# Substitutions in a minibinder against a bacterial transporter

The target was a bacterial transporter, or possibly one domain of it.

Target sequence: MTDPLHGVTLQTIVERLADEYGWEGLAQRVPVRCFQYDPSVQSSLKFLRKTPWARARVEALYVDLVTR

Starting binder sequence: QKYEIEVEVYPLKGKADTTELKKLIKEFFELRPDEILKSKKKFTLSPNYTVEDVGDYEDGEINLHIVDKNGNEFQGVIKIKKQ

Folding the sequences together gives this model.
Amino acid sequence: MTDPLHGVTLQTIVERLADEYGWEGLAQRVPVRCFQYDPSVQSSLKFLRKTPWARARVEALYVDLVTR
Amino acid sequence: QKYEIEVEVYPLKGKADTTELKKLIKEFFELRPDEILKSKKKFTLSPNYTVEDVGDYEDGEINLHIVDKNGNEFQGVIKIKKQ
């Protein structure tokens, strides 16, 4: 396995993390404003697409989830 | 071109006074907006604060990753109103 993110959409990542941890659990693990205030999949995608430093943290959390 | 902006700052962990950081971001943007809008290079705001990463400008805002000299991290948000 060379890249667990290969072929995985950002939407799938956010949906899987929200299902696993809930929005509160996601905000505790990646404490950015969009997860702390009125979170949704759509608002998260808008924020993460324009915020590479936050996207990297979200992707790292997803990799930890799927490789544990 | 002069921009009308609002600046918000949020500590990633705990509580920290954000008053100085808000002022520094606003002053920097007013003097050098292209360093934030067009450049992706990290830079220092002051000896105490470094912008480690600059997000893309979309939907009227840009999101900054800022670290202070002690390693505390902040999310900066610049909301831009064009005029």
């Amino acid at each position: 396995m060379t890249d667990p993110l290969h072929g995985v959409t950002l939407q799938t990542i956010v949906e899987r993390l929200a299902d696993e941890y809930g929005w509160e659990g996601l905000a505790q693990r990646v404490p950015v404003r969009c997860f702390q205030y009125d979170p949704s999949v759509q608002s998260s995608l808008k924020f993460l697409r324009k915020t590479p430093w936050a996207r990297a943290r979200v992707e790292a959390l997803y990799v930890d989830l799927v490789t544990r | 071109q002069k921009y009308e902006i609002e600046v918000e700052v949020y500590p990633l962990k705990g509580k920290a006074d954000t008053t100085e950081l808000k002022k520094l971001i606003k002053e920097f943007f007013e003097l050098r907006p292209d360093e934030i809008l067009k450049s992706k290079k990290k830079f220092t705001l002051s000896p105490n604060y470094t912008v480690e990463d600059v997000g893309d400008y979309e939907d009227g805002e840009i999101n900054l990753h800022i670290v202070d000299k002690n390693g505390n991290e902040f999310q900066g948000v610049i909301k831009i109103k064009k005029q």

Every structure and every change in binding described here was predicted by computation, and none was measured.

## Candidate 1: D56->A

The first candidate replaced D56, an acidic loop residue of the binder, with alanine. The starting design could not be placed reliably on the target, so D56 had no identifiable partners.

D56->A left predicted binding about where it was. The placement stayed uncertain, and the starting design remained the parent sequence, the best design so far and the basis for the next substitution.

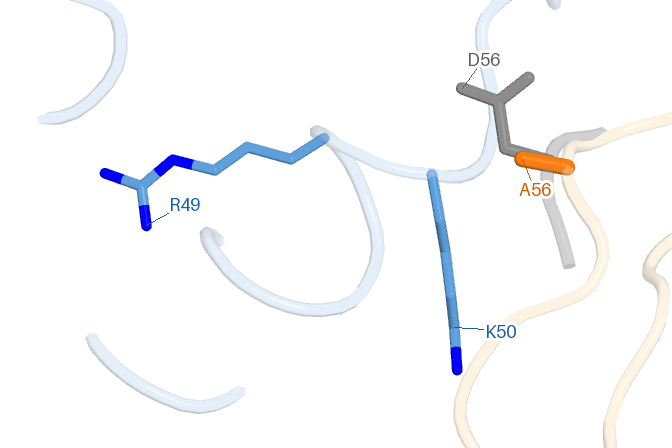
D56->A near target R49 and K50, with the old side chain in gray, the new one in orange and target residues in blue. The close-ups each come from a single predicted structure, whose polar contacts are dashed; a bond that most other predictions lack is treated as absent in the text.

## Candidate 2: Q75->E

This substitution exchanged the amide of Q75, on the binder's fifth strand, for a similarly sized carboxylate. No contacts could be assigned to the glutamine.

For the Q75->E variant, predicted affinity stayed level with the parent sequence. The complex was still poorly defined, and the substitution was dropped.

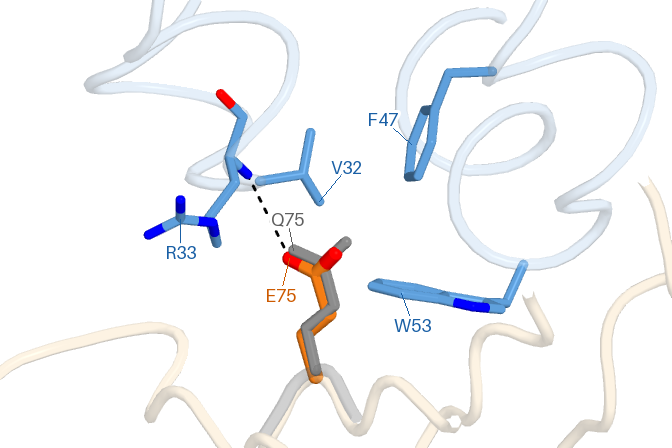
Q75->E with target V32, R33, F47 and W53.

## Candidate 3: E73->D

E73->D shortened another fifth-strand side chain by one methylene while keeping its charge. The partners of E73 were likewise unknown.

Once the aspartate was introduced, the modelled interaction persisted essentially unaltered. No dependable binding mode emerged, and E73 stayed.

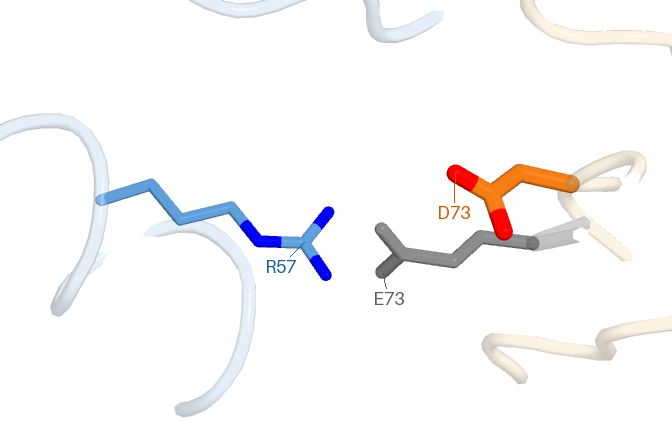
E73->D with target R57.

## Candidate 4: D53->R

The binder's D53, on the third strand and without assignable contacts, became a longer, positively charged arginine.

Carrying D53->R, the binder formed a weaker predicted interaction than the parent sequence did. With neither complex well defined, contacts could not explain the loss. The aspartate was retained.

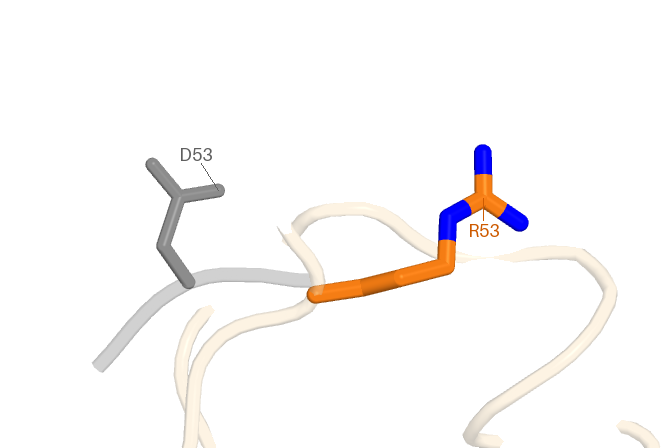
D53->R, with the old binder laid onto the new pose and no target residue near enough to draw.

## Candidate 5: L12->E

This candidate put a charged glutamate in place of the hydrophobic L12 on the binder's first strand. What the leucine touched was uncertain.

The L12->E variant, modelled with the target, was seemingly no different as a binder and was set aside. Its placement was also unreliable, so the tie said little about what this position preferred.

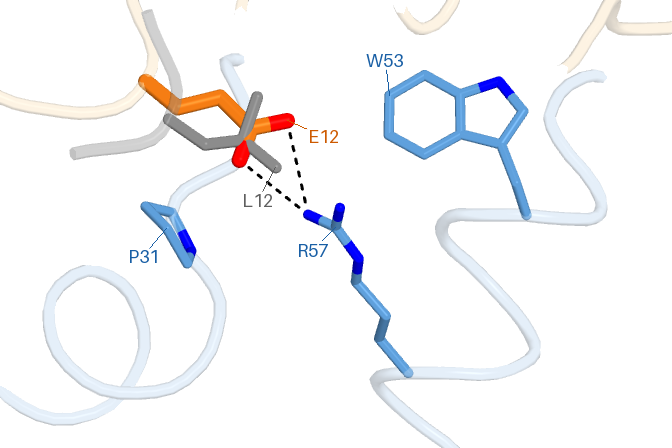
L12->E with target P31, W53 and R57.

## Candidate 6: G55->M

G55->M added a long, nonpolar side chain at a binder loop position with no established target partners.

The change seemed to hurt predicted binding and was discarded. The complex remained unresolved. Glycine allows backbone angles that other residues resist, so methionine may have strained the loop.

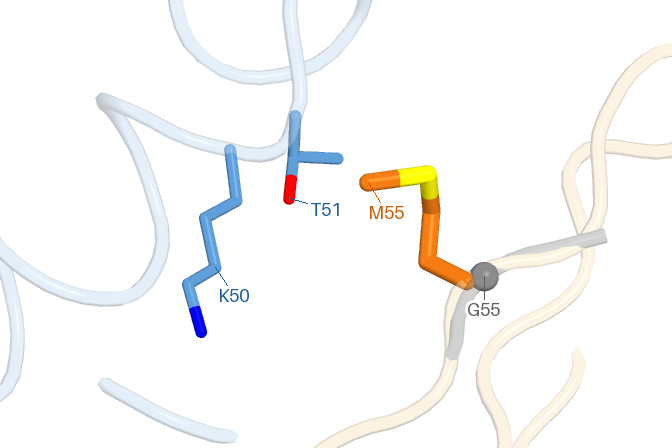
G55->M near target K50 and T51, with the old binder laid onto the new pose.

## Candidate 7: I66->V

I66->V removed one methylene from a branched side chain on the binder's fourth strand. No contacts could be established for the isoleucine.

This substitution was worth a look, because it improved predicted binding, and the variant became the parent sequence. The binder now had a defined position on the target, yet V66 itself made no consistent contact with it. The benefit was presumably indirect, perhaps a small adjustment in the binder's internal packing.

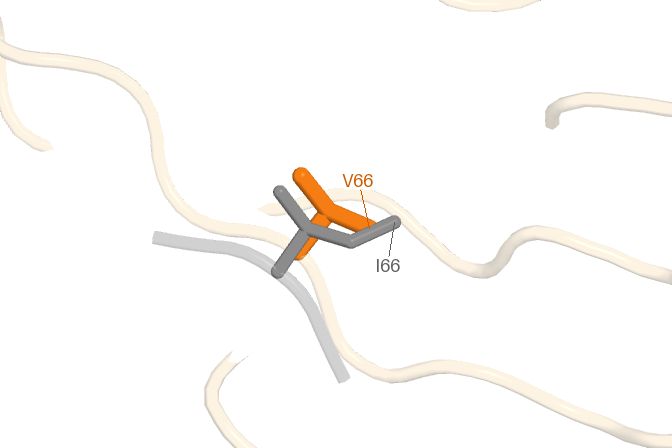
I66->V, with no target residue near enough to draw.

## Candidate 8: D56->S

Serine replaced the binder's D56. In the new parent sequence, this loop residue rested against target K50, and their backbones shared a hydrogen bond.

For the D56->S variant, predicted affinity fell, and the binder lost its defined placement. Serine could still have made a backbone bond, so the aspartate probably contributed through loop shape or attraction to the lysine. Alanine had been neutral here, but in a design with no settled interface to lose. D56 was kept.

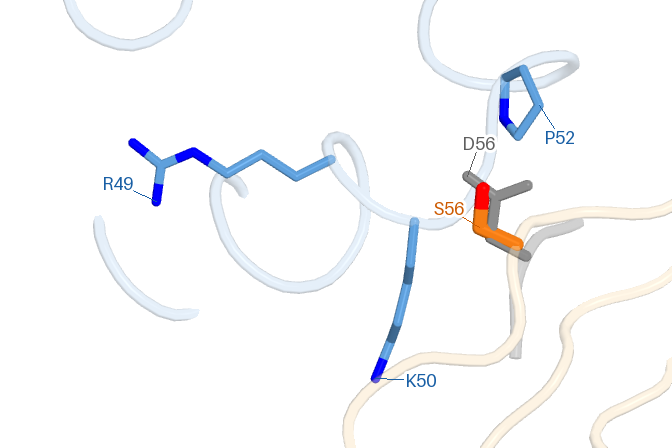
D56->S with target R49, K50 and P52.

## Candidate 9: E61->A

This substitution cut E61, on the binder's fourth strand, back to a methyl group. The glutamate had lain alongside target K50 and formed a salt bridge with it.

Once E61->A was introduced, the modelled interaction weakened, and the candidate was rejected. The complex became uncertain, plausibly because alanine offered neither the reach nor the charge to hold the lysine.

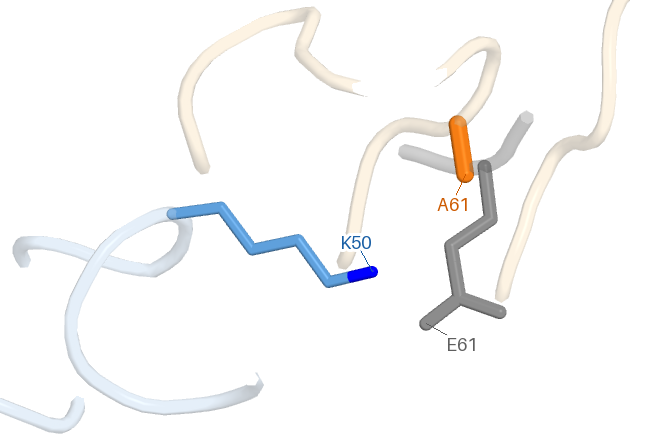
E61->A with target K50.

## Candidate 10: D53->S

The binder's D53, which sat against the target's W53, was exchanged for a smaller, neutral serine.

Carrying D53->S, the binder was predicted to hold the target less well than the parent sequence, which stayed in place. No reliable arrangement remained to show why. Simply removing the charge beside the tryptophan was apparently no advantage.

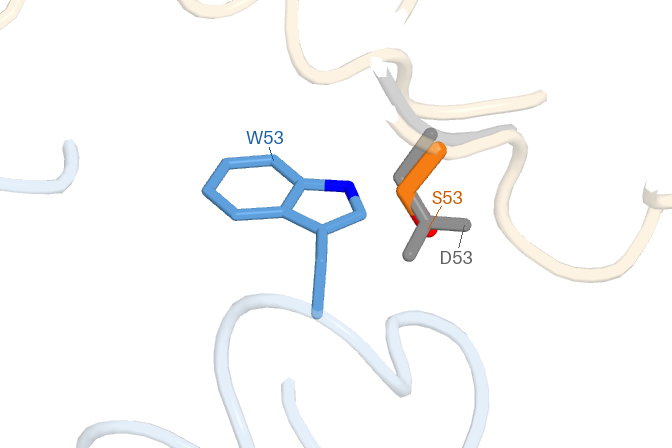
Binder D53->S with target W53.

## Candidate 11: Q75->S

Q75->S shortened a binder side chain that hydrogen-bonded to the backbone of target R33 and leaned on the aromatic rings of target F47 and W53.

The modelled variant was seemingly a weaker binder, with no settled position on the target, and was dropped. Serine could form hydrogen bonds, but was probably too short to reach that backbone or cover the rings.

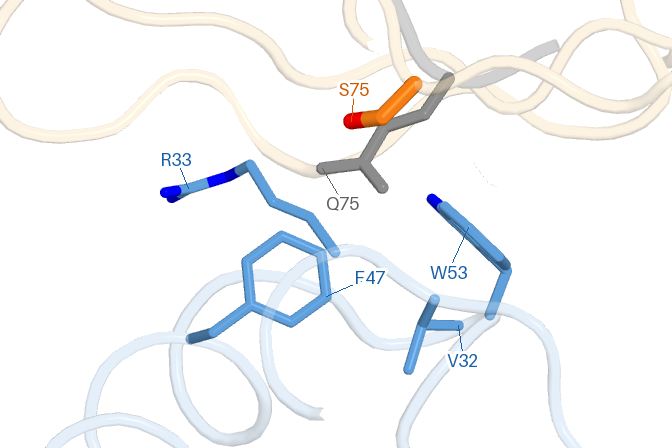
Q75->S with target V32, R33, F47 and W53.

## Candidate 12: L12->F

A larger, aromatic phenylalanine replaced the binder's L12, which had nestled against target P31 and V32.

The change seemed to do little to predicted binding. F12 still touched P31 but no longer V32, and the binder's E61 lost its close packing with target K50. The nonpolar patch apparently tolerated a ring without gaining from it, and leucine was retained.

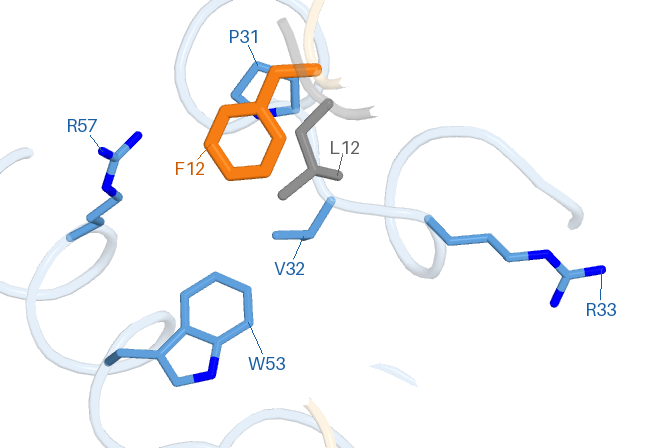
L12->F with target P31, V32, R33, W53 and R57.

## Candidate 13: H65->T

H65, on the binder's fourth strand, became threonine. The histidine had lain against target W53 and hydrogen-bonded to target R57.

H65->T sharply impaired predicted binding and was discarded. The complex was no longer well defined. A short, polar side chain that branched close to the backbone probably covered the broad tryptophan ring poorly.

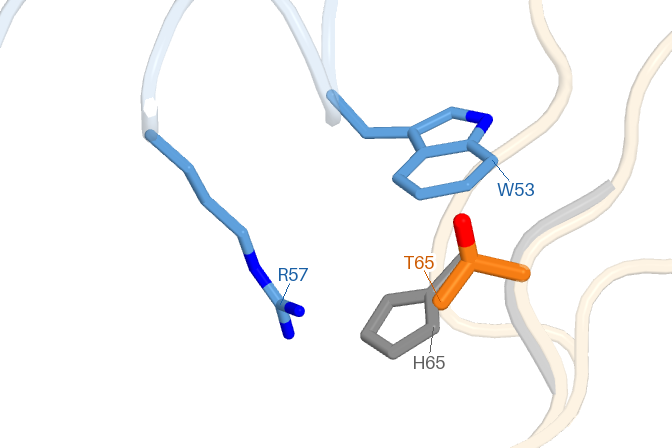
H65->T with target W53 and R57, with the variant laid onto the earlier design's pose.

## Candidate 14: Q75->E

Q75->E was tried again, now with V66 present. In this parent sequence, the binder's glutamine bonded to the target's R33 backbone and contacted its F47 and W53.

This time predicted affinity fell, the placement became unreliable, and Q75 stayed. Glutamate lacks the amide's hydrogen-bond donor and would have put a charge beside aromatic rings. The earlier tie probably reflected the absence of a stable interface to disrupt.

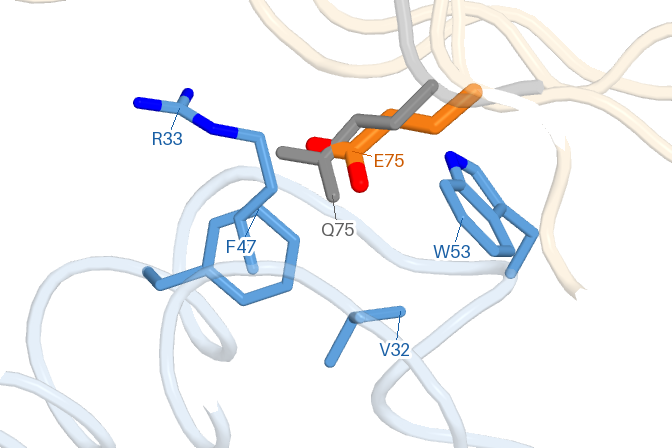
Q75->E in the V66 background, with target V32, R33, F47 and W53.

## Candidate 15: Q75->Y

A bulky tyrosine took the place of the same binder glutamine, with its contacts to target R33, F47 and W53.

Once Q75->Y was introduced, the modelled interaction weakened and lost its defined geometry. The candidate was rejected. Together with serine and glutamate, it suggested that this site needed both glutamine's size and its amide.

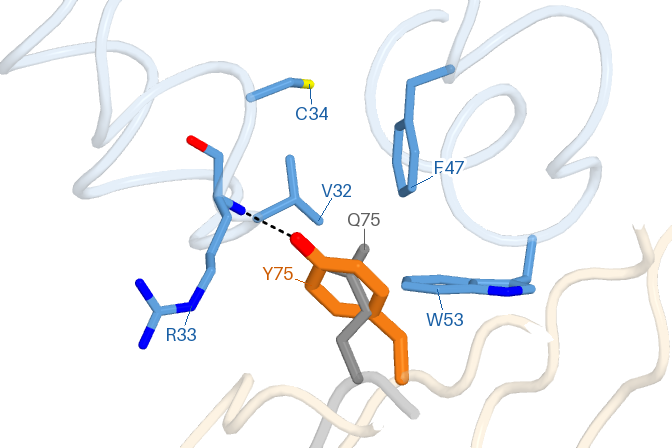
Q75->Y with target V32, R33, C34, F47 and W53.

## Candidate 16: H65->L

H65->L put a purely hydrophobic side chain in place of the binder histidine that touched target W53 and hydrogen-bonded to target R57.

Carrying this substitution, the binder formed a far stronger predicted interaction, and the variant became the parent sequence. L65 kept the contact with W53 but gave up the bond to R57, while the binder's L12 slipped away from target V32. Good nonpolar coverage of the tryptophan apparently mattered more than the hydrogen bond, which also fitted the poor showing of threonine.

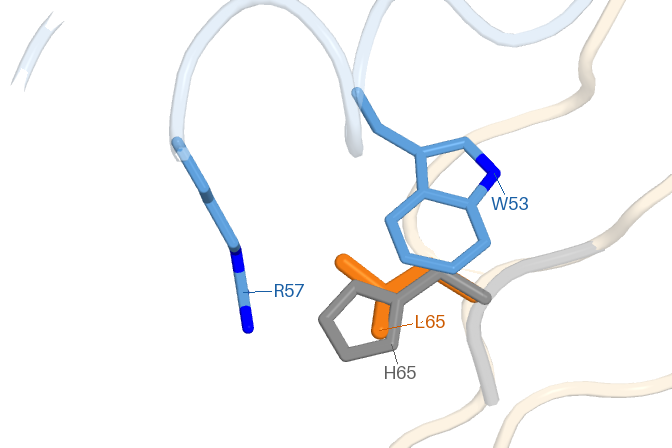
H65->L with target W53 and R57.

## Candidate 17: N63->M

Methionine replaced N63 on the binder's fourth strand. The asparagine had pressed against target F47 and made a backbone hydrogen bond to target W53.

The modelled N63->M variant was seemingly a much weaker binder and was dropped. It could not be placed with confidence. Although methionine often suits aromatic neighbours, its extra length may have crowded this site and displaced the hydrogen bond.

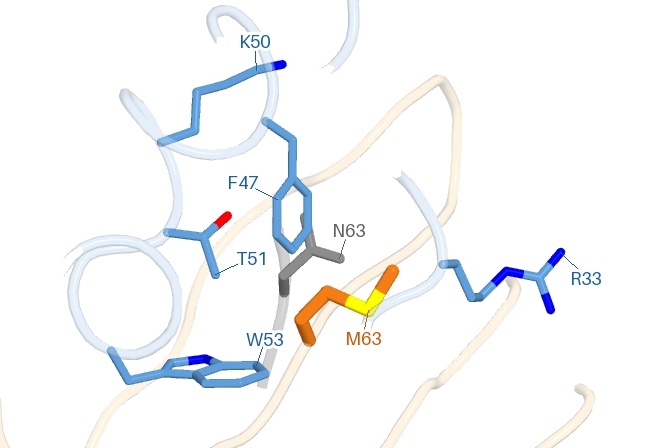
N63->M with target R33, F47, K50, T51 and W53.

## Candidate 18: D53->G

D53->G removed the side chain altogether from the binder residue that rested against the target's W53.

The change seemed to help predicted binding and was carried into the parent sequence. G53 only grazed the tryptophan, and the binder's L12 regained contact with target V32. Since serine and arginine had both done worse than aspartate in earlier backgrounds, the gain may have come from the room or backbone freedom peculiar to glycine.

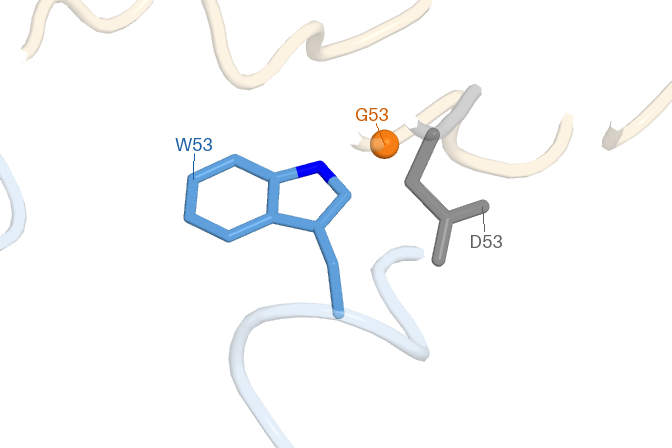
Binder D53->G with target W53.

## Candidate 19: L12->I

The binder's L12, again touching target P31 and V32, was exchanged for its isomer isoleucine.

L12->I greatly impaired predicted binding and was not kept. I12 contacted P31 and W53 but left V32. The binder's K13 also lost contact with target P31, and a new salt bridge between binder D59 and target K46 evidently did not compensate. Branching next to the backbone may have shifted the first strand, a constraint that neither leucine nor the tolerated phenylalanine imposed.

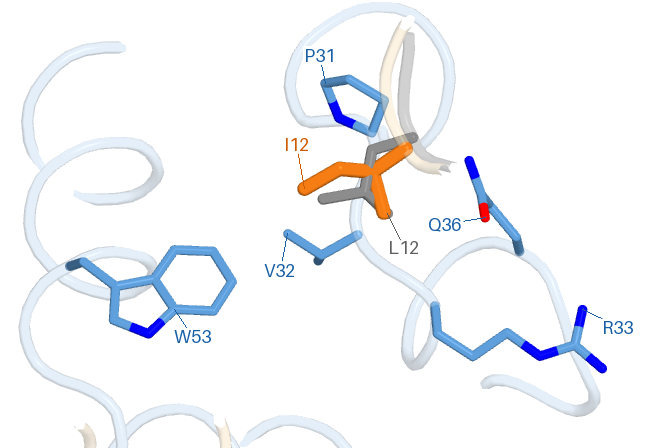
L12->I with target P31, V32, R33, Q36 and W53.

## The best design: D53->G + H65->L + I66->V

The best design was candidate 18. It had a confidently modelled interface and was predicted to bind far better than the starting design.

Final binder sequence: QKYEIEVEVYPLKGKADTTELKKLIKEFFELRPDEILKSKKKFTLSPNYTVEGVGDYEDGEINLLVVDKNGNEFQGVIKIKKQ

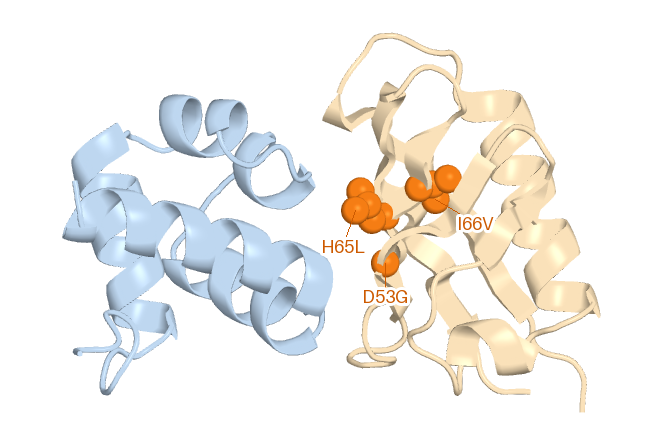
The final complex, with the target in pale blue, the binder in pale orange and the side chains that differ from the start as orange spheres.

## What the predictions favored for this target

The predictions favored a close fit around the target's aromatic F47 and W53. On the binder, that meant a hydrophobic leucine at 65, a compact asparagine at 63, and a glutamine at 75 whose amide could reach the target's R33 backbone. Glycine was preferred at binder position 53, and valine at 66 helped without steady target contact.

Around target K50, the models favored acidic binder residues. D56 bonded to its backbone, while D59 and E61 formed salt bridges with it. Binder E73 paired with target R57. On the binder's first strand, L12 covered target P31 and V32, with K13 against P31 and Y10 against R33. Y10, K13 and D59 were never varied, and E73 only before the interface was defined, so their importance rested on modelled contacts alone.

The predictions argued against trimming the acids at binder positions 56 and 61, against serine or arginine at 53, against methionine at 55, and against changing the size or charge of Q75. The largest predicted losses came from methionine at 63 and from side chains branching next to the backbone, isoleucine at 12 and threonine at 65.